# Design review: a nanobody against a 2'-5' RNA ligase

The target was a 2'-5' RNA ligase from Sphingomonadales, or possibly one domain of it.

Target sequence: MNKPIIMTAQLGKADFAWANGLRQRYFPPERNVIDAHITLFHHLPPQALDEVKAAIIGLTSSLPTPEAHLSGLIHLGHGVAYRLHAPDLLALRMELAERFAGLLVAQDQQTPRLHITIQNKVSARESKSLFNQLSAGFEPRRFSIHGIGLHYYLDGPWQTIRTWPFRGS

Starting nanobody: EVQLVESGGGLVQPGRSLTLSCAASGFTVSDYAMGWYRQAPGKQRELVAAIARDTTKYADSVKGRFTISRDNAKNSIYLQMNSLRPEDTALYYCARIKMLGDDDFDIVWGQGTQVTVSS

Co-folded model of the target and the binder:
């Protein structure tokens, strides 16, 4: 297939349900086309698929589930996201970025701010109001990152290629 | 010119089935994500089902009851609606969906077809 590849961190069921519930509540219903997700790479070339799969298998088979928690809110201008603090997951993502440096688009060359978007495509006033509301009541929340997923980027829901759970100890 | 024409709506009793059809012109349905949306009175339009290539997504309220499908030869999409409930009463829209970026979508709508579920 000649489509760009997206890499995500795979949420545990309870945390996925929680985050996706927030999207159901705050994301405009007509624009809520994809589920809650944490993006690691936005655009990998399809020609690298086998190499990317091999790297994921190697890392996930030897690494435990990384420690992760939500650490705050991000105002996206016209939306709101939760910031994810997951230093071992970020280190894994940066190791992959070095392996594939010549293949990355500009967006993926920078250190990512790992996050989960719960609202976008609303007015700046509405998003600022939600950001302030959620920030005022914010408490850190442990988050389960169970594995890594790869998907083909399509014009609607992503087509999942495969997911790999973290299997290490 | 891009056009989406829905048909198949109507009045049905709870528990019965309907099939909605959407004929597309001005583009090839297999090149895009396609979807069915609905709008109940006093509510916002919401995604019911979407299809892109072999991948489908459904709203939780319709999973197991509704099935989206595509016929590339007829340049059409369909929504099979089984076990209909009064809560499914809405104006149903066919949509062409184009993802512009992370959570950013351009959507083209049809005119809609009314589905009313009542005894």
């Amino acid at each position: 297939m000649n489509k760009p590849i997206i890499m995500t961190a795979q949420l545990g069921k309870a945390d996925f349900a929680w985050a996706n519930g927030l999207r159901q509540r705050y994301f405009p219903p007509e624009r809520n086309v994809i589920d809650a997700h944490i993006t690691l790479f936005h655009h990998l070339p399809p020609q690298a698929l086998d190499e990317v799969k091999a790297a994921i298998i190697g890392l996930t088979s030897s690494l435990p589930t990384p420690e992760a928690h939500l650490s705050g809110l991000i105002h996206l201008g016209h939306g709101v996201a939760y910031r994810l603090h997951a230093p071992d997951l970020l280190a894994l993502r940066m190791e992959l970025a070095e392996r594939f440096a010549g293949l990355l688009v500009a967006q993926d060359q920078q250190t990512p701010r790992l996050h989960i978007t719960i609202q976008n495509k609303v007015s700046a006033r509405e998003s600022k109001s939600l950001f302030n509301q959620l920030s005022a009541g914010f408490e850190p929340r442990r988050f389960s990152i169970h594995g890594i997923g790869l998907h083909y980027y399509l014009d609607g829901p992503w087509q999942t290629i495969r997911t790999w759970p973290f299997r290490g100890s | 010119e891009v056009q989406l024409v829905e048909s198949g709506g109507g009045l049905v009793q709870p528990g019965r089935s309907l099939t909605l059809s959407c004929a597309a012109s001005g583009f090839t349905v297999s090149d895009y994500a396609m979807g069915w949306y609905r709008q109940a009175p006093g509510k916002q339009r919401e995604l019911v089902a979407a299809i892109a290539r072999d991948t489908t997504k459904y709203a939780d309220s319709v999973k197991g009851r509704f099935t989206i499908s595509r016929d590339n030869a007829k340049n059409s999409i369909y929504l099979q609606m089984n076990s209909l409930r009064p809560e499914d009463t809405a104006l149903y829209y066919c949509a062409r969906i184009k993802m512009l970026g992370d959570d950013d979508f351009d959507i083209v709508w049809g005119q809609g077809t009314q589905v009313t579920v009542s005894s």

The site centred on two target segments, F27 to D35 and Y153 to Q159, together with M1, R23 and K121. The nanobody's CDR2 and CDR3 reached both segments, while its framework met target P29 and E30. Numbering is sequential along each chain and follows no antibody scheme. Nothing was measured: all structures and outcomes were computed.

## 1. T55L and K98N

The T55L/K98N mutant scored far below the starting design. Binder T55 had rested against target P157 and Q159, and binder K98 had grazed target D155. The mutant could not be placed reliably, leaving the cause unclear.

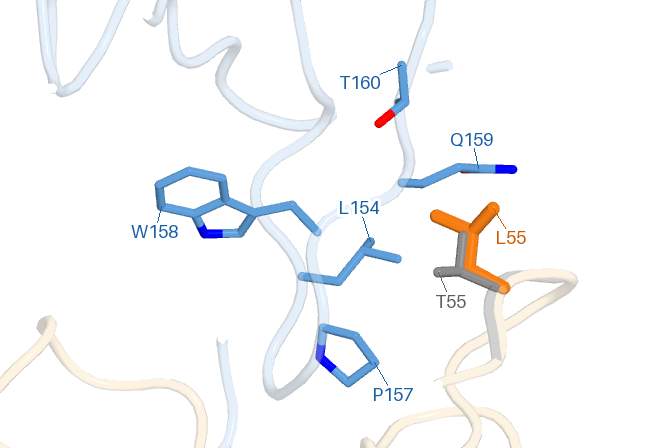
T55L overlaid on the earlier pose near target P157 and Q159, with the old side chain gray, the new one orange and target residues blue. Each close-up shows one of several predicted models, with close polar atoms joined by dashes; the text goes by what most predictions agree on, which may be fewer bonds.

## 2. K98S and D104E

With K98S and D104E, computed binding went down sharply. Binder D104 had formed a salt bridge with target K121. Glutamate keeps the charge but may have been too long. Alternatively, losing binder K98 again may have mattered; no dependable pose emerged to separate these explanations.

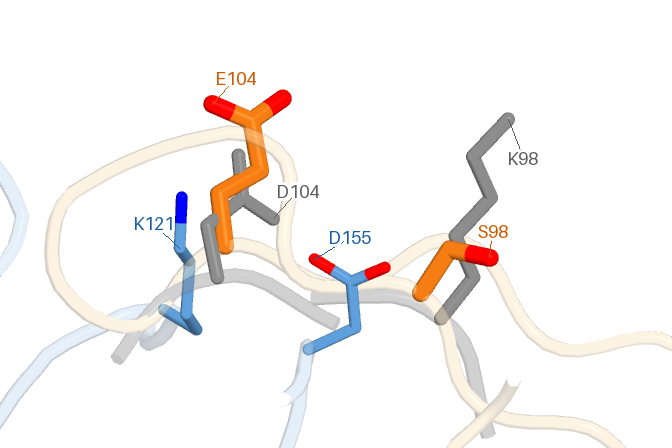
D104E and K98S with target K121 and D155.

## 3. A33K and D104F

A33K with D104F was expected to reduce affinity greatly. Phenylalanine removed the charge paired with target K121, while lysine added length where binder A33 had skimmed target D155, G156 and P157. Either could explain why the placement became uncertain.

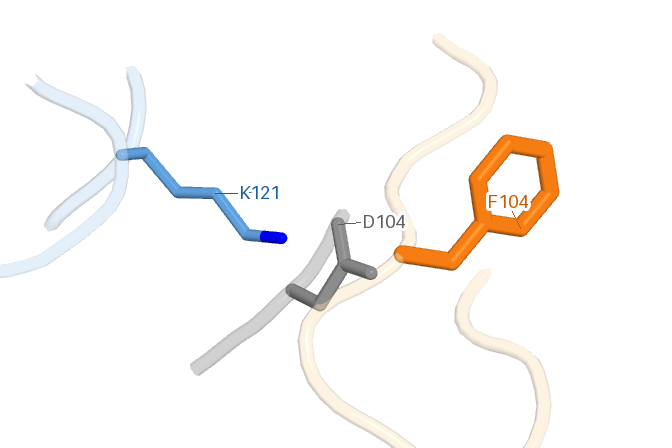
D104F overlaid on the earlier pose beside target K121.

## 4. R53Y and L100Y

R53Y and L100Y improved predicted binding, making this mutant the running best. In CDR2, Y53 kept the arginine's contacts with target M1 and L154 and added K3. A neutral ring plausibly suited these hydrophobic and positive neighbours better.

In CDR3, a marginal contact at position 100 became a backbone hydrogen bond to target Y153. Binder D60, G101 and D103 gained hydrogen bonds to target Q24, Y153 and N120, respectively, although D103 left target F27. Neither edit was tested alone.

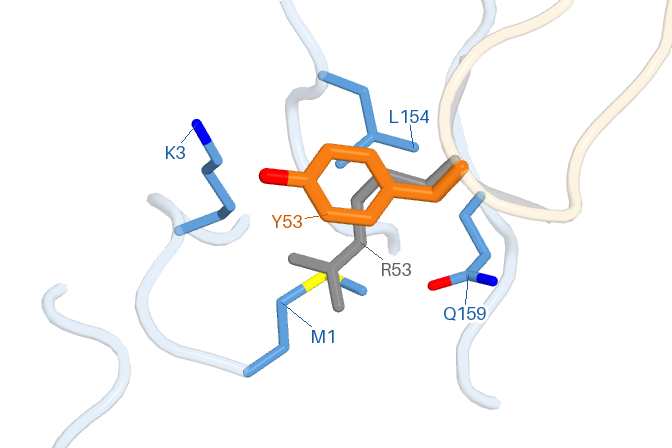
R53Y among target M1, K3, L154 and Q159.

## 5. M99Q, G101Y and I107G

Computed binding went up with M99Q, G101Y and I107G, and all were carried forward. Binder Q99 traded methionine's packing against target V33, I34, D155 and G156 for contact with R31 and a hydrogen bond to its backbone. The main-chain bond to target D155 survived.

Binder Y101 gave up glycine's backbone bond to target Y153 but reached target H42 and W158, suitable partners for an aromatic ring. I107G removed only a faint contact with target E30. Elsewhere, binder D102 gained a salt bridge to target R23, while CDR2 lost some packing on target P157. The gain belonged to the combination.

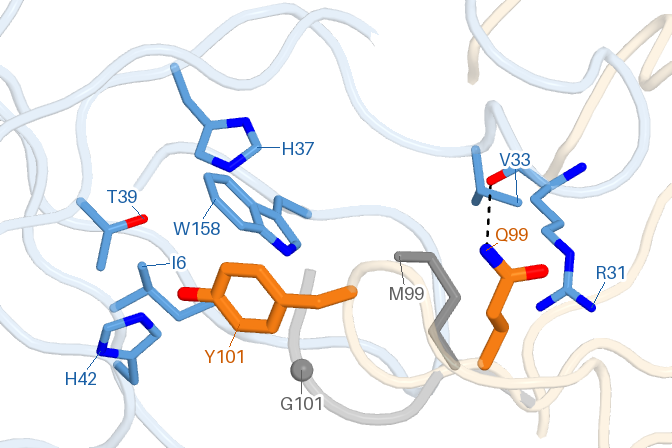
M99Q and G101Y with target R31, V33, H42 and W158.

## 6. A33W, I97R and Y101M

Predicted binding was much weaker after A33W, I97R and Y101M. Binder A33 had sat against target P157, and binder I97 near target D155 and G156, so larger residues may have crowded that loop. Methionine also removed the ring that had met target H42 and W158. No reliable pose remained.

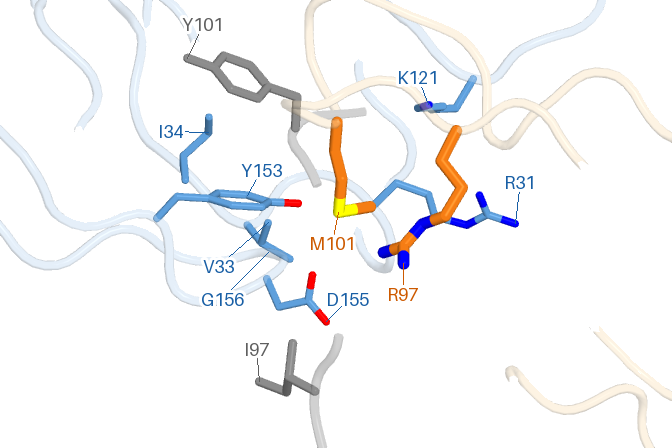
Y101M and I97R with target R31, Y153, D155 and G156.

## 7. A50V and T55V

The A50V/T55V mutant scored above the running best and replaced it. Binder V50 packed against target P157, which alanine had hardly reached. Binder V55 lost threonine's hydrogen bond to target Q159 but stayed in contact. Small hydrophobic side chains probably fitted this surface well. Binder Y100 also gained a hydrogen bond to the backbone of target H42.

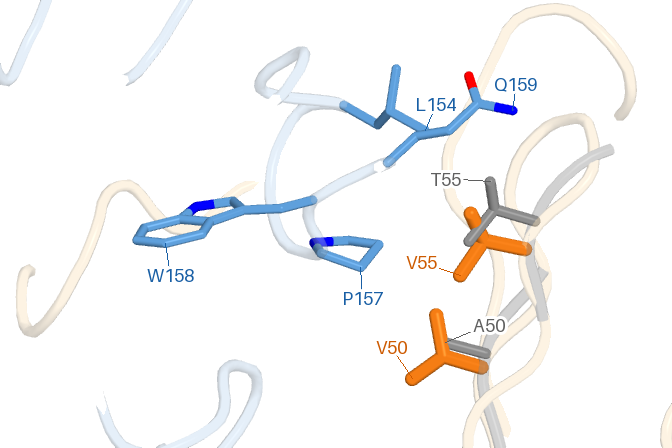
T55V and A50V beside target L154, P157 and Q159.

## 8. I97L and Y101R

I97L and Y101R greatly reduced predicted binding. Binder Y101 had by now nestled among target I34, H37, H42 and W158, hydrogen-bonding to T39. Arginine's charge may have suited that largely aromatic pocket poorly, though the mutant's placement was uncertain and I97L could have contributed.

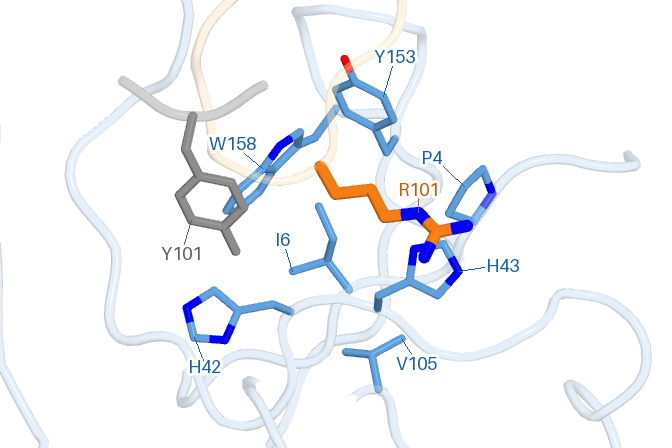
Y101R overlaid on the earlier pose near target H42, Y153 and W158.

## 9. D31Q, Y100V and D102F

Together, D31Q, Y100V and D102F scored far below the running best. Binder D102 had made a salt bridge to target R23 and a hydrogen bond to N120, neither possible for a phenylalanine side chain. Binder Y100 had engaged target H42 and Y153, whereas binder D31 only brushed target K3. Lost polar contacts were a plausible cause, but no trustworthy pose supported this.

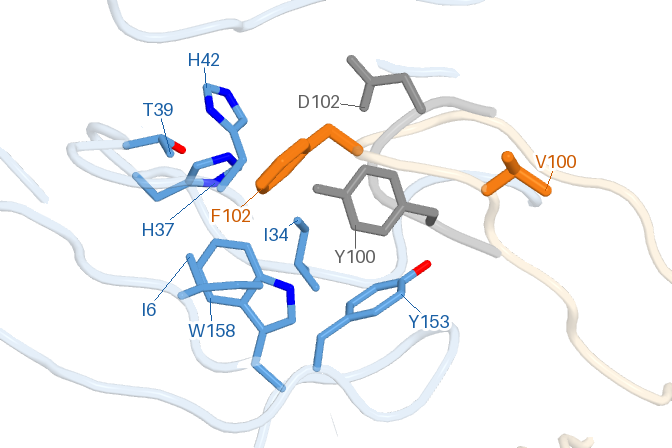
D102F and Y100V with target H37, H42, Y153 and W158.

## 10. Y32K and Y100H

Y32K and Y100H were expected to enhance affinity, and both joined the running best. Binder position 32 had no consistent target contact before or after. Binder H100 lost tyrosine's hydrogen bond to target H42 and only grazed Y153. Binder D104 regained its salt bridge with target K121, but contacts at the edited positions did not explain the improvement.

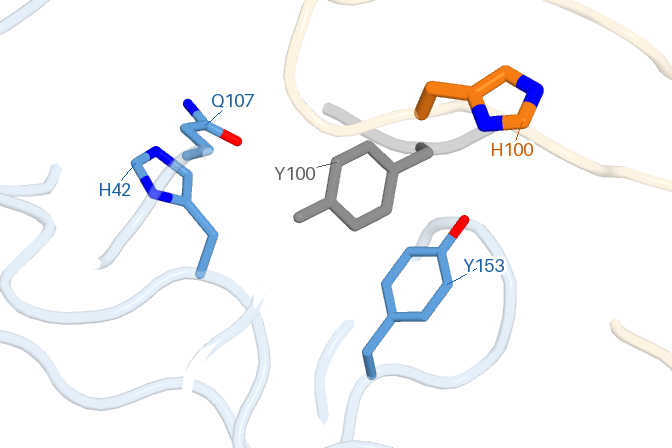
Y100H with target H42, Q107 and Y153.

## 11. A33M and V55Y

Computed binding went down steeply with A33M and V55Y. Binder A33 had touched target P157, and binder V55 had lain against target L154 and Q159. The pose became unreliable, perhaps because both edits added bulk where small residues already fitted.

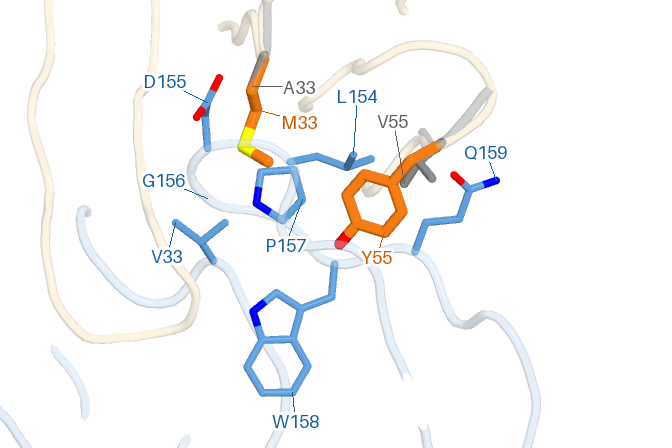
V55Y and A33M overlaid on the earlier pose near target L154, P157 and Q159.

## 12. D102N and F105Y

D102N and F105Y left predicted binding essentially unchanged and were not kept. Binder N102 preserved the backbone hydrogen bond to target N120, and binder Y105 met target R31 as phenylalanine had. Binder D102 no longer paired with target R23 in the running best, which may explain why its charge seemed dispensable.

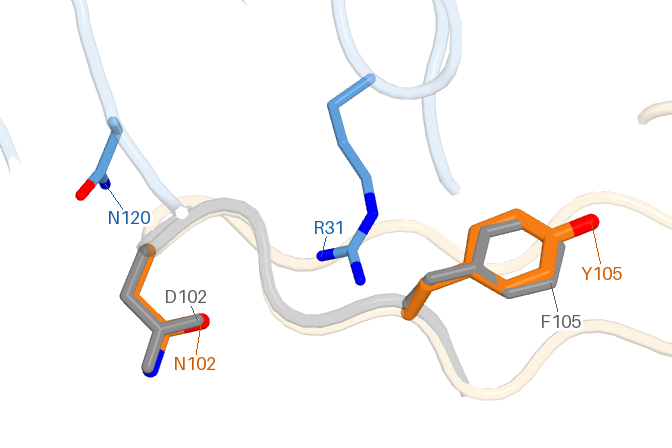
D102N and F105Y with target R31 and N120.

## 13. D31E and A33D

The D31E/A33D mutant had far weaker predicted binding. Binder D31 had been only loosely near target K3. Aspartate at binder position 33 would put a charge against target P157 and close to the acidic D155, a plausible mismatch, although no clear pose was obtained.

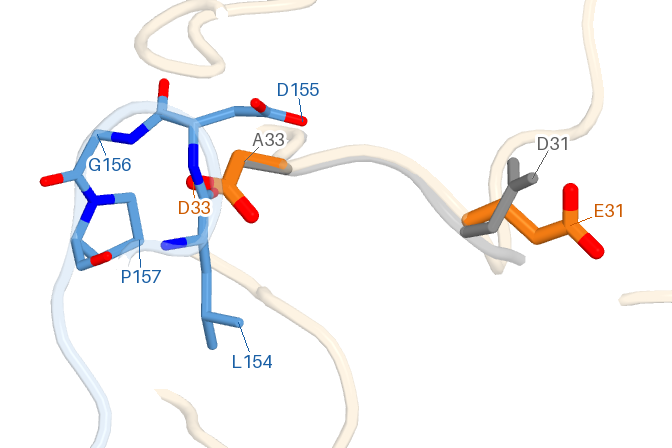
A33D and D31E overlaid on the earlier pose beside target L154 to P157.

## 14. K98R and Y101S

K98R with Y101S scored far below the running best. Binder K98 had by then formed a salt bridge with target D155, which arginine scarcely touched despite its matching charge. Binder S101 lost tyrosine's packing against target H42 and Q107. The salt bridge from binder D104 to target K121 also disappeared, suggesting a wider disturbance of CDR3.

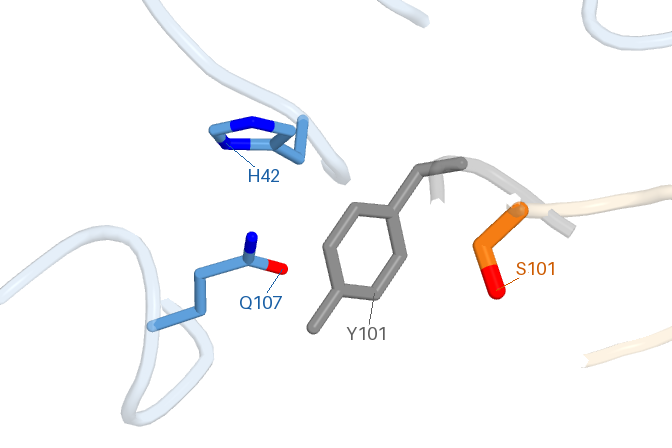
Y101S with target H42 and Q107.

## 15. Y53P, K57S and Y101F

Predicted binding was heavily reduced by Y53P, K57S and Y101F. Proline removed the ring touching target M1, K3 and L154. Serine could not reproduce binder K57's salt bridge to target D35 and was probably too short to reach the backbone of target V33. With no dependable pose, the milder Y101F could not be judged separately.

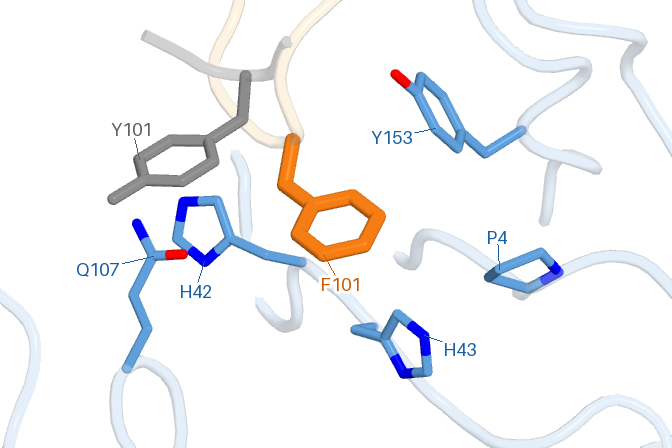
Y101F with target H42, Q107 and Y153.

## 16. A33Y and D103Q

A33Y and D103Q sent computed binding far down. Binder D103 had contacted target F27 and K121 and hydrogen-bonded to R31 and N120. The longer, neutral glutamine may have disrupted this network, or tyrosine may have crowded target P157. The complex was too uncertain to tell.

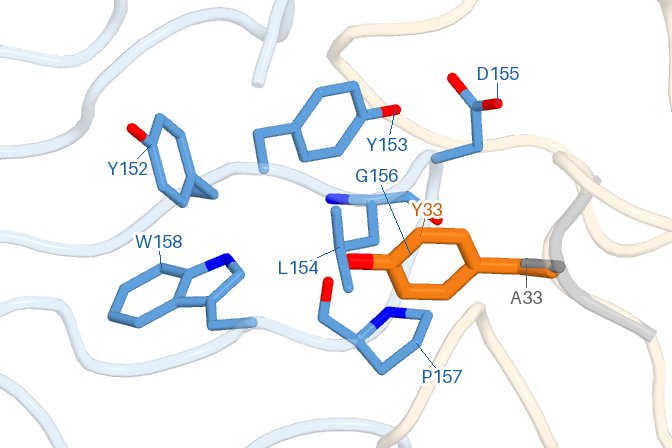
A33Y overlaid on the earlier pose beside target Y152 to W158.

## 17. A33L, I97L and D103N

The combination of A33L, I97L and D103N was expected to reduce affinity severely. Asparagine kept aspartate's size but removed its charge near target K121, while the leucines altered the surface facing target D155 to P157. No convincing pose showed which mattered.

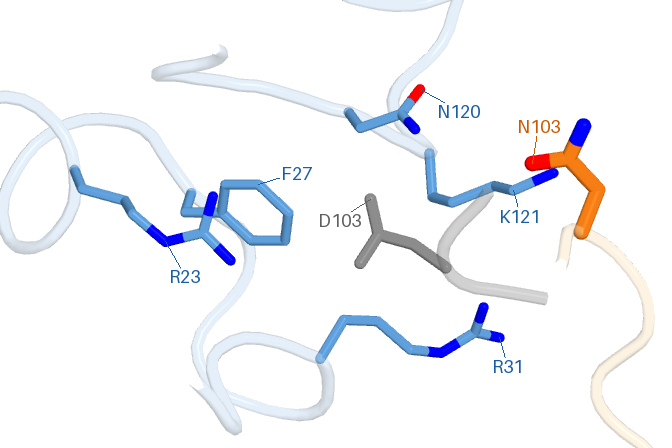
D103N overlaid on the earlier pose near target F27, R31, N120 and K121.

## 18. A33L and D103Y

A33L paired with D103Y gave much weaker predicted binding. These edits enlarged the residue facing target P157 and replaced a small acid near target R31 and K121 with a bulky ring. The placement was again unreliable, and either edit could have been responsible.

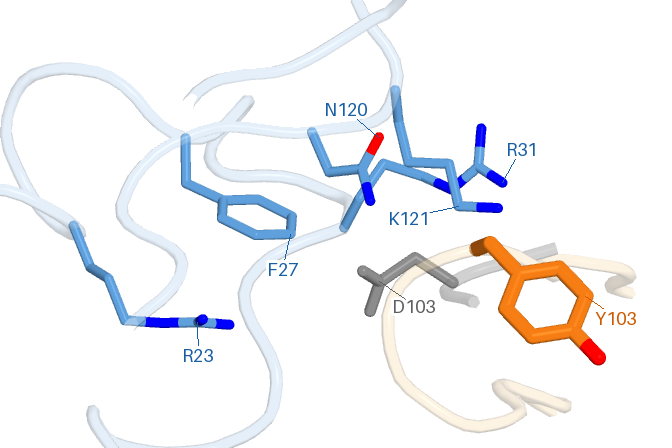
D103Y with target F27, R31, N120 and K121.

## The final design and what the predictions favored

Mutant 10 was the overall best and scored far above the start. It carried Y32K, A50V, R53Y, T55V, M99Q, L100H, G101Y and I107G.

Final sequence: EVQLVESGGGLVQPGRSLTLSCAASGFTVSDKAMGWYRQAPGKQRELVAVIAYDVTKYADSVKGRFTISRDNAKNSIYLQMNSLRPEDTALYYCARIKQHYDDDFDGVWGQGTQVTVSS

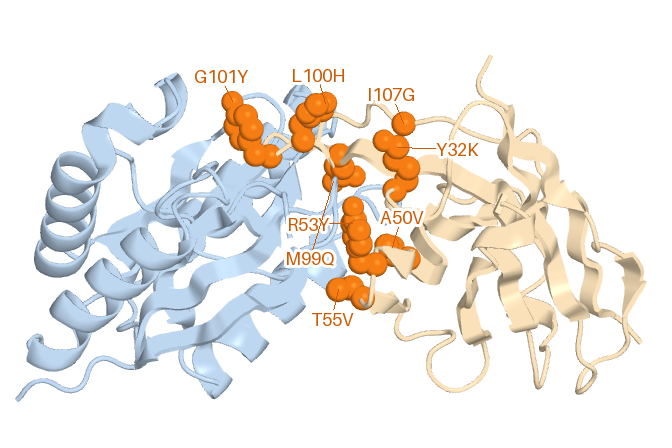
The final complex, with the target pale blue, the binder pale orange and side chains that differ from the start as orange spheres.

Every mutant combined edits, so preferences at single positions remained inferences. Against target L154 to Q159, the predictions favored compact nonpolar binder residues: alanine at 33 and valine at 50 and 55. They also favored binder Y53 against target M1, K3 and L154, binder Q99 bonding to the backbone of target R31, and binder Y101 beside target H42.

Charge pairs supported this packing, with binder K57, K98 and D104 meeting target D35, D155 and K121, respectively. Binder D103 linked target R31 and N120, and binder framework residues Y37, Q44 to L47 and W109 held target P29 and E30.

The predictions tolerated asparagine at binder position 102 together with tyrosine at 105. They argued against anything larger than alanine at 33, leucine or tyrosine at 55, and replacing binder I97, K98, Y101, D103 or D104, even with similar residues.